# A helical minibinder on the strands of CopC

The surface this binder covers is a set of β-strands on the copper resistance protein CopC, where aromatic and small side chains lie among longer polar ones. The minibinder, 64 residues long, lays two helices across them.

Target sequence: MFRNKAHLIATALVLAASSPALAHEEAKGSHGGHVMEASGHHIEFVPSPTEVTFYLSDEAGKPIPSKDAKAKAFVQDGGKTTPLALTPADPDKLTAKLATPLTPGSKVAVTATMPDGHNLQARYVVP

Starting binder: SDEKEFMKLFEKLFNRFDKMSEEDKKKLDKAITEYLNLWDDEENSDELFEEMIKVLKKIIKKAQ

The two are predicted to dock like this:
Amino acid sequence: MFRNKAHLIATALVLAASSPALAHEEAKGSHGGHVMEASGHHIEFVPSPTEVTFYLSDEAGKPIPSKDAKAKAFVQDGGKTTPLALTPADPDKLTAKLATPLTPGSKVAVTATMPDGHNLQARYVVP
Amino acid sequence: SDEKEFMKLFEKLFNRFDKMSEEDKKKLDKAITEYLNLWDDEENSDELFEEMIKVLKKIIKKAQ
């Protein structure tokens, strides 16, 4: 495991065992989803029965354009991994349509490369 | 850097997923599980991350 987020794959989740950061990092975003920090970005995860949406914003919560972002994800359900293709949706979203709703308790690993060169990675549990 | 390498490996695995053997998909399952659990063990994170990268590299090399 990384010693700190400076080692890239730092998820802004529960970073330290001494702090169950879930108590303060679980503040719902403006769209009611779970927000993670990555490389100075906030990424809010909002699943629905037919679609997954990630909303992008800066550290201050200001929306960031998703145009030309390259994003992809893996979903892991019961230890089985499947890919989830993410497409930019104006103005600040990355979306994927779902043939079947994500199972609660499944985990999602997402990466995105922003057009300015920033690399984002975040991890979520499907509620 | 490790971040750039991870991003590159993640993308390659994503793009090659449909061509992976069942054996390689099982290795991917294990590697993704390890990645998803890294935040639970701070002291070993660098070592575990390096091992994950080695596994991911082997998957990509075999899935040519």

All structures and binding effects here are computed estimates, which only experiments could confirm. Each round makes a mutation in the incumbent, the best binder so far, and is judged against it.

## The loop after helix 2

Q: Binder E42 has no steady contact with the target. Is binding preserved in the E42N variant?

A: Yes, it is predicted to be essentially preserved, and the incumbent stays. N42 finds no partner either, which probably explains the indifference. Binder W39 gains a contact with target M36, to no evident benefit.

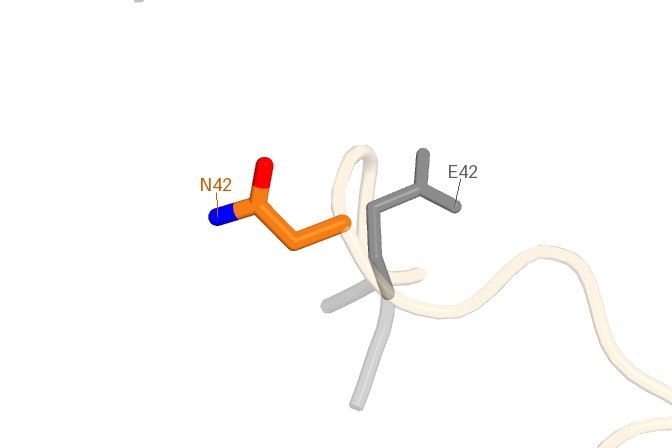
E42N, with the old side chain gray and the new one orange; target residues, blue in close-ups, are too distant to appear here. The close-ups each come from a single predicted structure, whose polar contacts are dashed; the text counts only contacts that most of the models share.

Q: Binder N44 also lacks a lasting target contact. Can you tell me whether N44A damages the interface?

A: No, predicted binding holds, and we keep the starting design. Alanine is equally unengaged, so the interface seems not to need the amide.

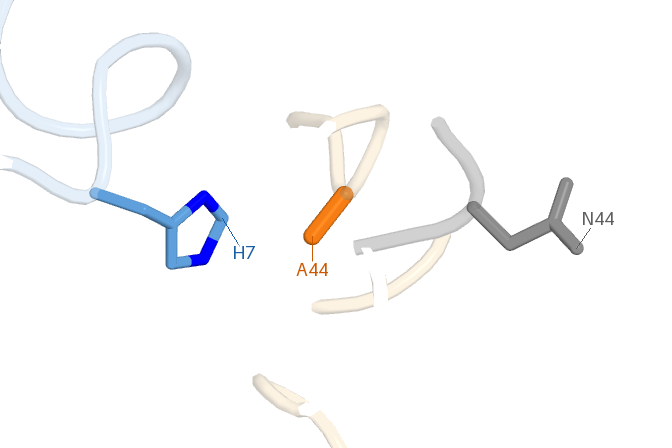
N44A, shown with target H7.

## Helix 1 over the strands

Q: Binder L13 rests against target F74. What does L13K do to binding?

A: It greatly weakens predicted binding, leaving no reliable bound arrangement. A charged lysine is probably a poor substitute for leucine against an aromatic ring.

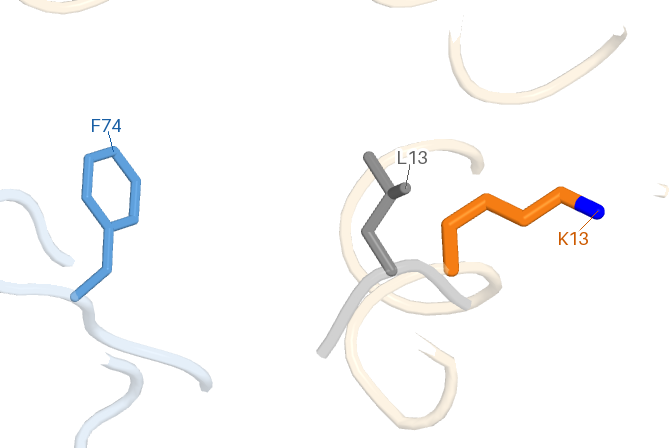
L13K beside target F74.

Q: Binder E11 lies against target K72. If you tried E11I, what would you anticipate?

A: A steep decline in computed binding. The binder can no longer be placed with confidence. Isoleucine offers the lysine no polar partner, and its branching near the backbone may also fit poorly.

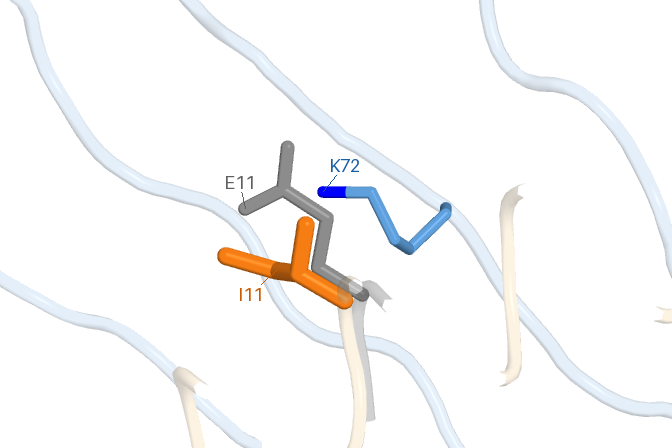
E11I beside target K72.

Q: Binder F10 touches target K72, A73, F74, A109 and T111. Can you determine whether binding rises after F10P?

A: It falls sharply in the prediction, and no convincing complex emerges. Proline removes the ring and a backbone hydrogen-bond donor, so both packing and helix probably suffer.

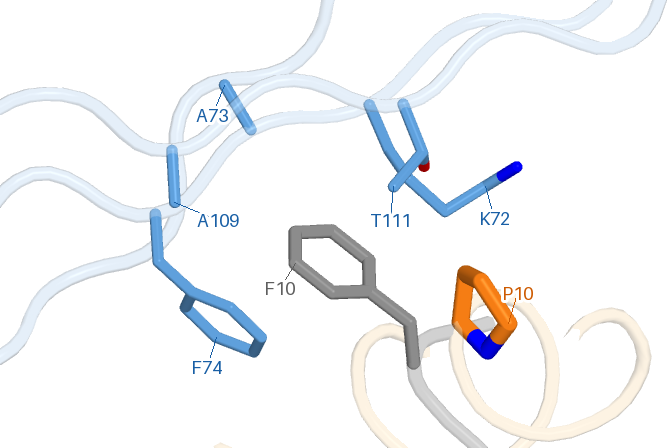
F10P among target K72, A73, F74, A109 and T111.

## The loop beside target R123

Q: Binder W39 leans on target R123. Suppose W39Q were present: would this become a poorer binder?

A: No, it is predicted to be a better one, and W39Q joins the incumbent. Q39 has no steady target contact, but the binder shifts. Its Y35 now packs against target Q121 and its L38 gains a backbone hydrogen bond with target R123, while its I32 leaves target Q76. Removing the bulky ring may let the neighbours settle more favorably.

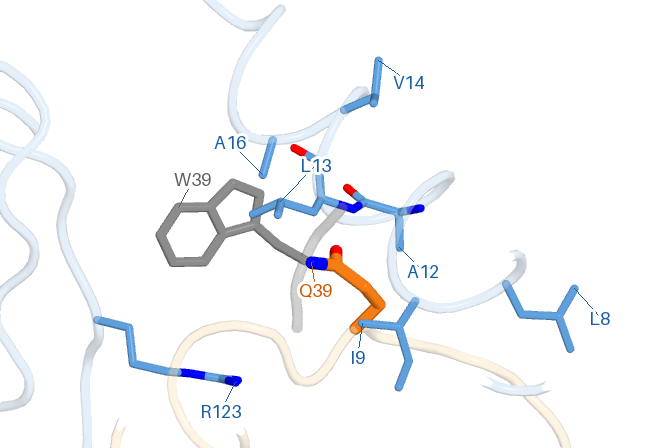
W39Q with target R123, L8, I9, A12, L13, V14 and A16.

## The patch around target F74 and P83

Q: Binder F17 covers target T81 and P83. Is binding preserved in the F17Y variant?

A: Yes, modelled binding is essentially preserved, though the mutation is not kept. Y17 hydrogen-bonds to the backbone of target T81 and touches T82 and P83. Meanwhile binder N37 loses a hydrogen bond to target K107, so gain and loss may cancel.

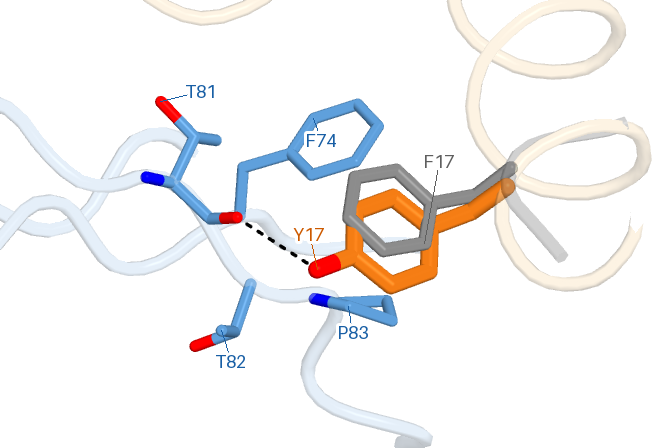
F17Y with target F74, T81, T82 and P83.

Q: With W39Q in place, binder L13 still meets target F74. Can you tell me whether L13K damages this interface?

A: Yes, predicted binding suffers badly. Again there is no dependable placement, which suggests that the preference for a nonpolar side chain survives the binder's shift.

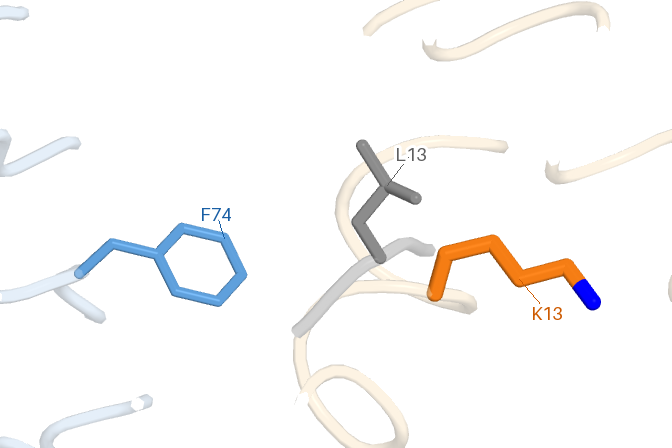
L13K next to target F74.

## The backbone near target R123

Q: Binder L38 makes a backbone hydrogen bond with target R123. What does L38V do to binding?

A: It weakens computed binding severely. V38 only grazes the arginine, and the hydrogen bond is gone. Valine branches closer to the main chain and may alter the loop's shape, so even a backbone contact can depend on the side chain.

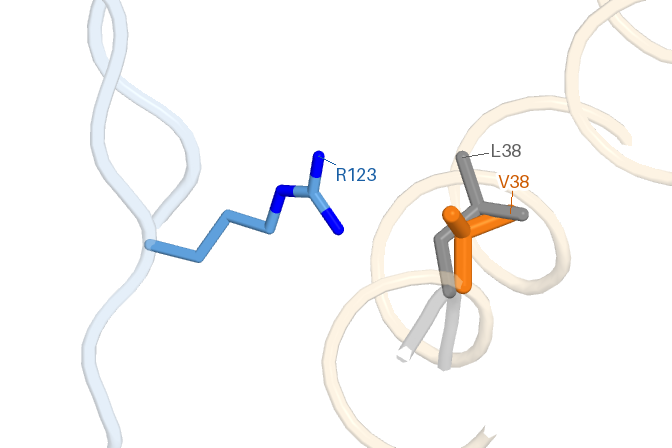
L38V beside target R123.

## The nonpolar faces of the helices

Q: Return to binder F17, lying on target T81 and P83. What would you anticipate from F17L?

A: A large predicted decline, with no trustworthy model of the complex. Leucine is still hydrophobic, but it probably lacks the reach and flat face that phenylalanine and tyrosine share.

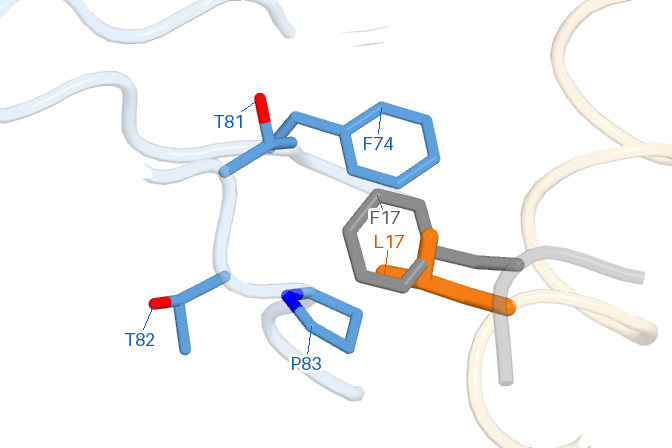
F17L with target F74, T81, T82 and P83.

Q: In the incumbent, binder F10 contacts target K72, A73, F74, A109, V110 and T111. Does binding rise after F10L?

A: No, it is predicted to fall. L10 reaches only target F74, and the binder shifts. Binder F6, M7 and L13 lose target Q121, N119 and F74 respectively, while binder M7 gains target Q121 and binder I32 gains target F74. The ring apparently bridges the strands and keeps its neighbours in position.

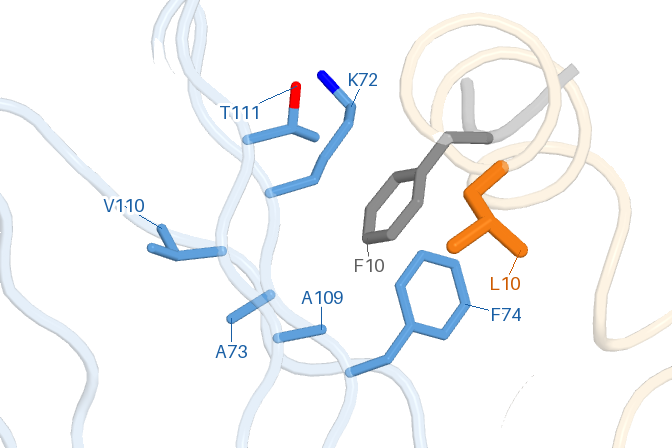
F10L among target K72, A73, F74, A109, V110 and T111.

Q: Binder M7 sits against target T111 and N119. Suppose M7L were present: would the binder be poorer?

A: Yes, poorer by prediction. L7 touches the same residues, so the contacts do not explain the loss. Perhaps flexible, unbranched methionine fits them more closely.

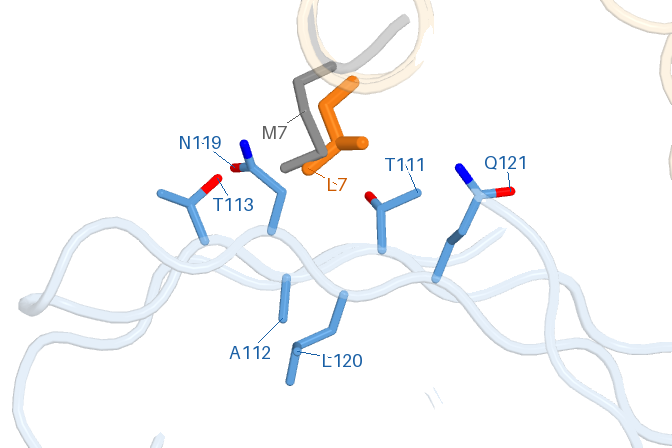
M7L with target T111, A112, T113, N119, L120 and Q121.

Q: On helix 2, binder L36 nestles among target Q76, K107, A109 and R123. Is binding preserved with L36A?

A: No, predicted binding is much reduced. A36 keeps only target K107. Elsewhere, binder F17 and I32 gain target F74, I32 loses target T81, and binder E3 hydrogen-bonds to target S39. These adjustments presumably cannot make up for the space leucine leaves empty.

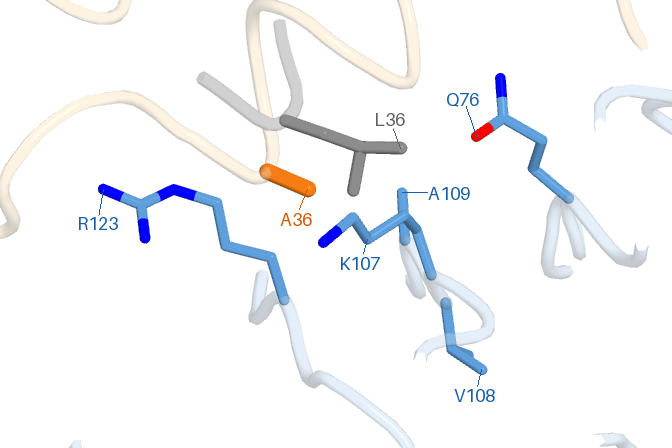
L36A among target Q76, K107, V108, A109 and R123.

Q: Binder F17 still rests on target T81 and P83. Can you tell me whether F17W damages the interface?

A: Yes, binding is expected to suffer. W17 keeps both partners and adds target F74, but the binder moves, separating its L28 from target F74 and undoing the packing of its Y35 against target Q121. The larger ring seems to gain contact at the expense of helix 2.

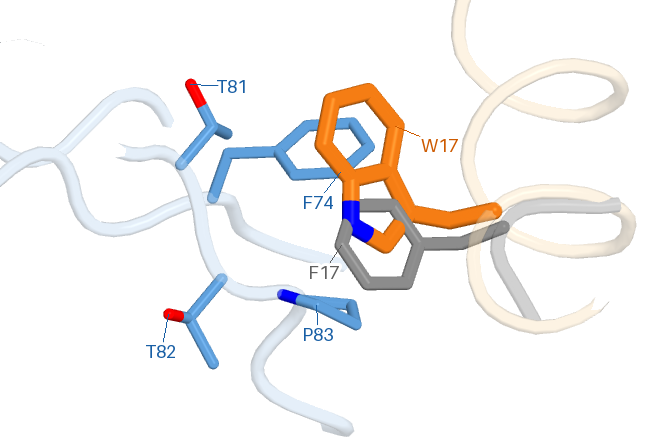
F17W with target F74, T81, T82 and P83.

Q: Binder F10 spans target K72 to F74 and A109 to T111. What does F10P do now that W39Q is present?

A: It again weakens predicted binding drastically, with no credible docked structure. The loop mutation apparently cannot offset a missing ring and a likely distorted helix.

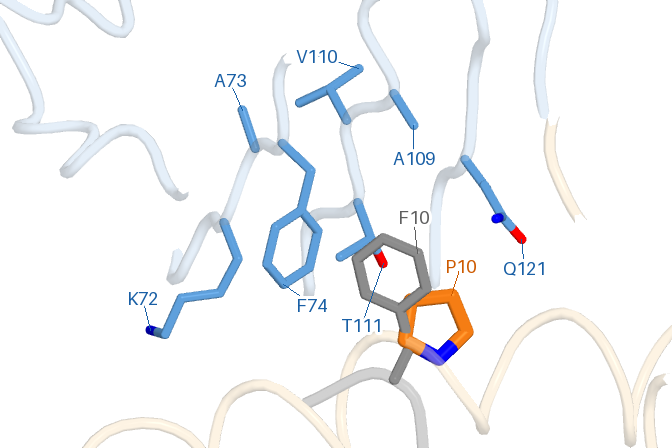
F10P among target K72, A73, F74, A109, V110, T111 and Q121.

Q: Consider binder F17, against target T81 and P83. If you tried F17E, what would you expect?

A: A steep drop in modelled binding, and the binder's position becomes uncertain. Glutamate probably fails to cover the proline and is costly to strip of water. The variants at this position together point to a six-membered aromatic ring.

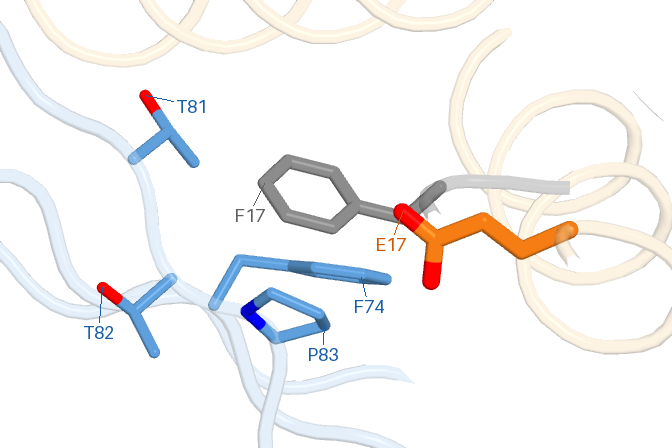
F17E with target F74, T81, T82 and P83.

## The edge at target K72

Q: Binder E11 remains against target K72. Can you determine whether binding rises after E11S?

A: Yes, it rises in the prediction, and E11S is kept. The binder shifts, and S11 both touches the lysine and hydrogen-bonds to it. Set beside glutamate and isoleucine, this suggests that a short, well-placed polar group serves better than an opposite charge or hydrophobic bulk.

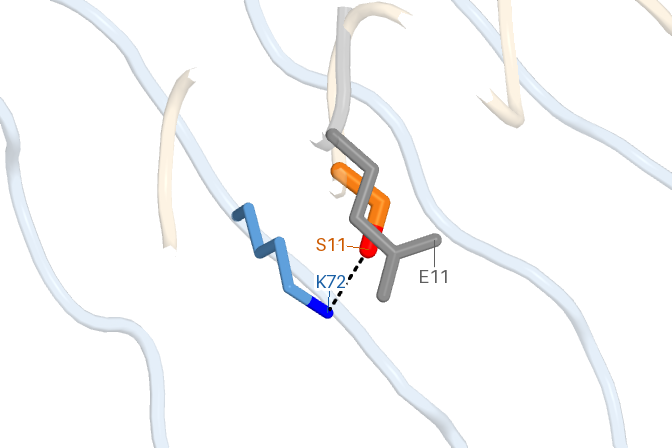
E11S beside target K72.

## The whole interface

The best design is E11S/W39Q. It is predicted to bind far better than the start, and its interface is modelled with confidence.

Final binder: SDEKEFMKLFSKLFNRFDKMSEEDKKKLDKAITEYLNLQDDEENSDELFEEMIKVLKKIIKKAQ

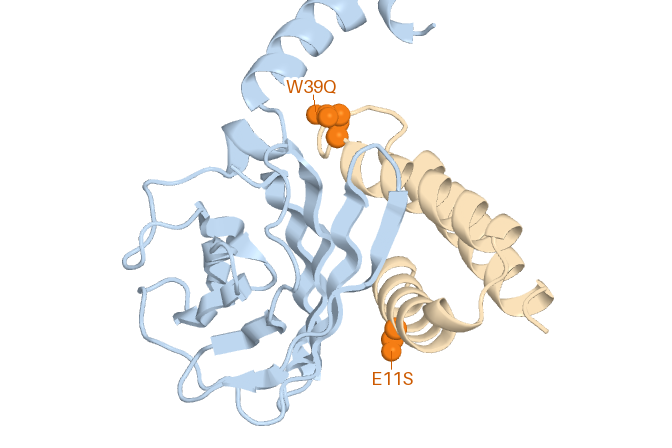
The final complex, with the target pale blue, the binder pale orange and the E11S/W39Q side chains as orange spheres.

What does CopC want from a binder? On helix 1, the predictions favor phenylalanine at position 10, phenylalanine or tyrosine at 17, leucine at 13 and methionine at 7, with a small hydrogen-bonding serine at 11. On helix 2 and the following loop, they favor leucine at 36 and 38, and glutamine over tryptophan at 39. Binder positions 42 and 44 tolerate the mutations tried.

Other modelled contacts go untested. Binder F14 packs broadly around target F74 and P83, binder D29 and T33 hydrogen-bond in the region of target Q76 and T81, and binder Y35 does so with target Q121 and R123.

The predictions argue against charge at binder positions 13 and 17, proline at 10, isoleucine at 11, valine at 38 and alanine at 36. They also discourage treating hydrophobic residues as interchangeable: leucine at 7, 10 or 17 and tryptophan at 17 all lower expected binding, so this surface appears to ask for the matching shape as well as the matching chemistry.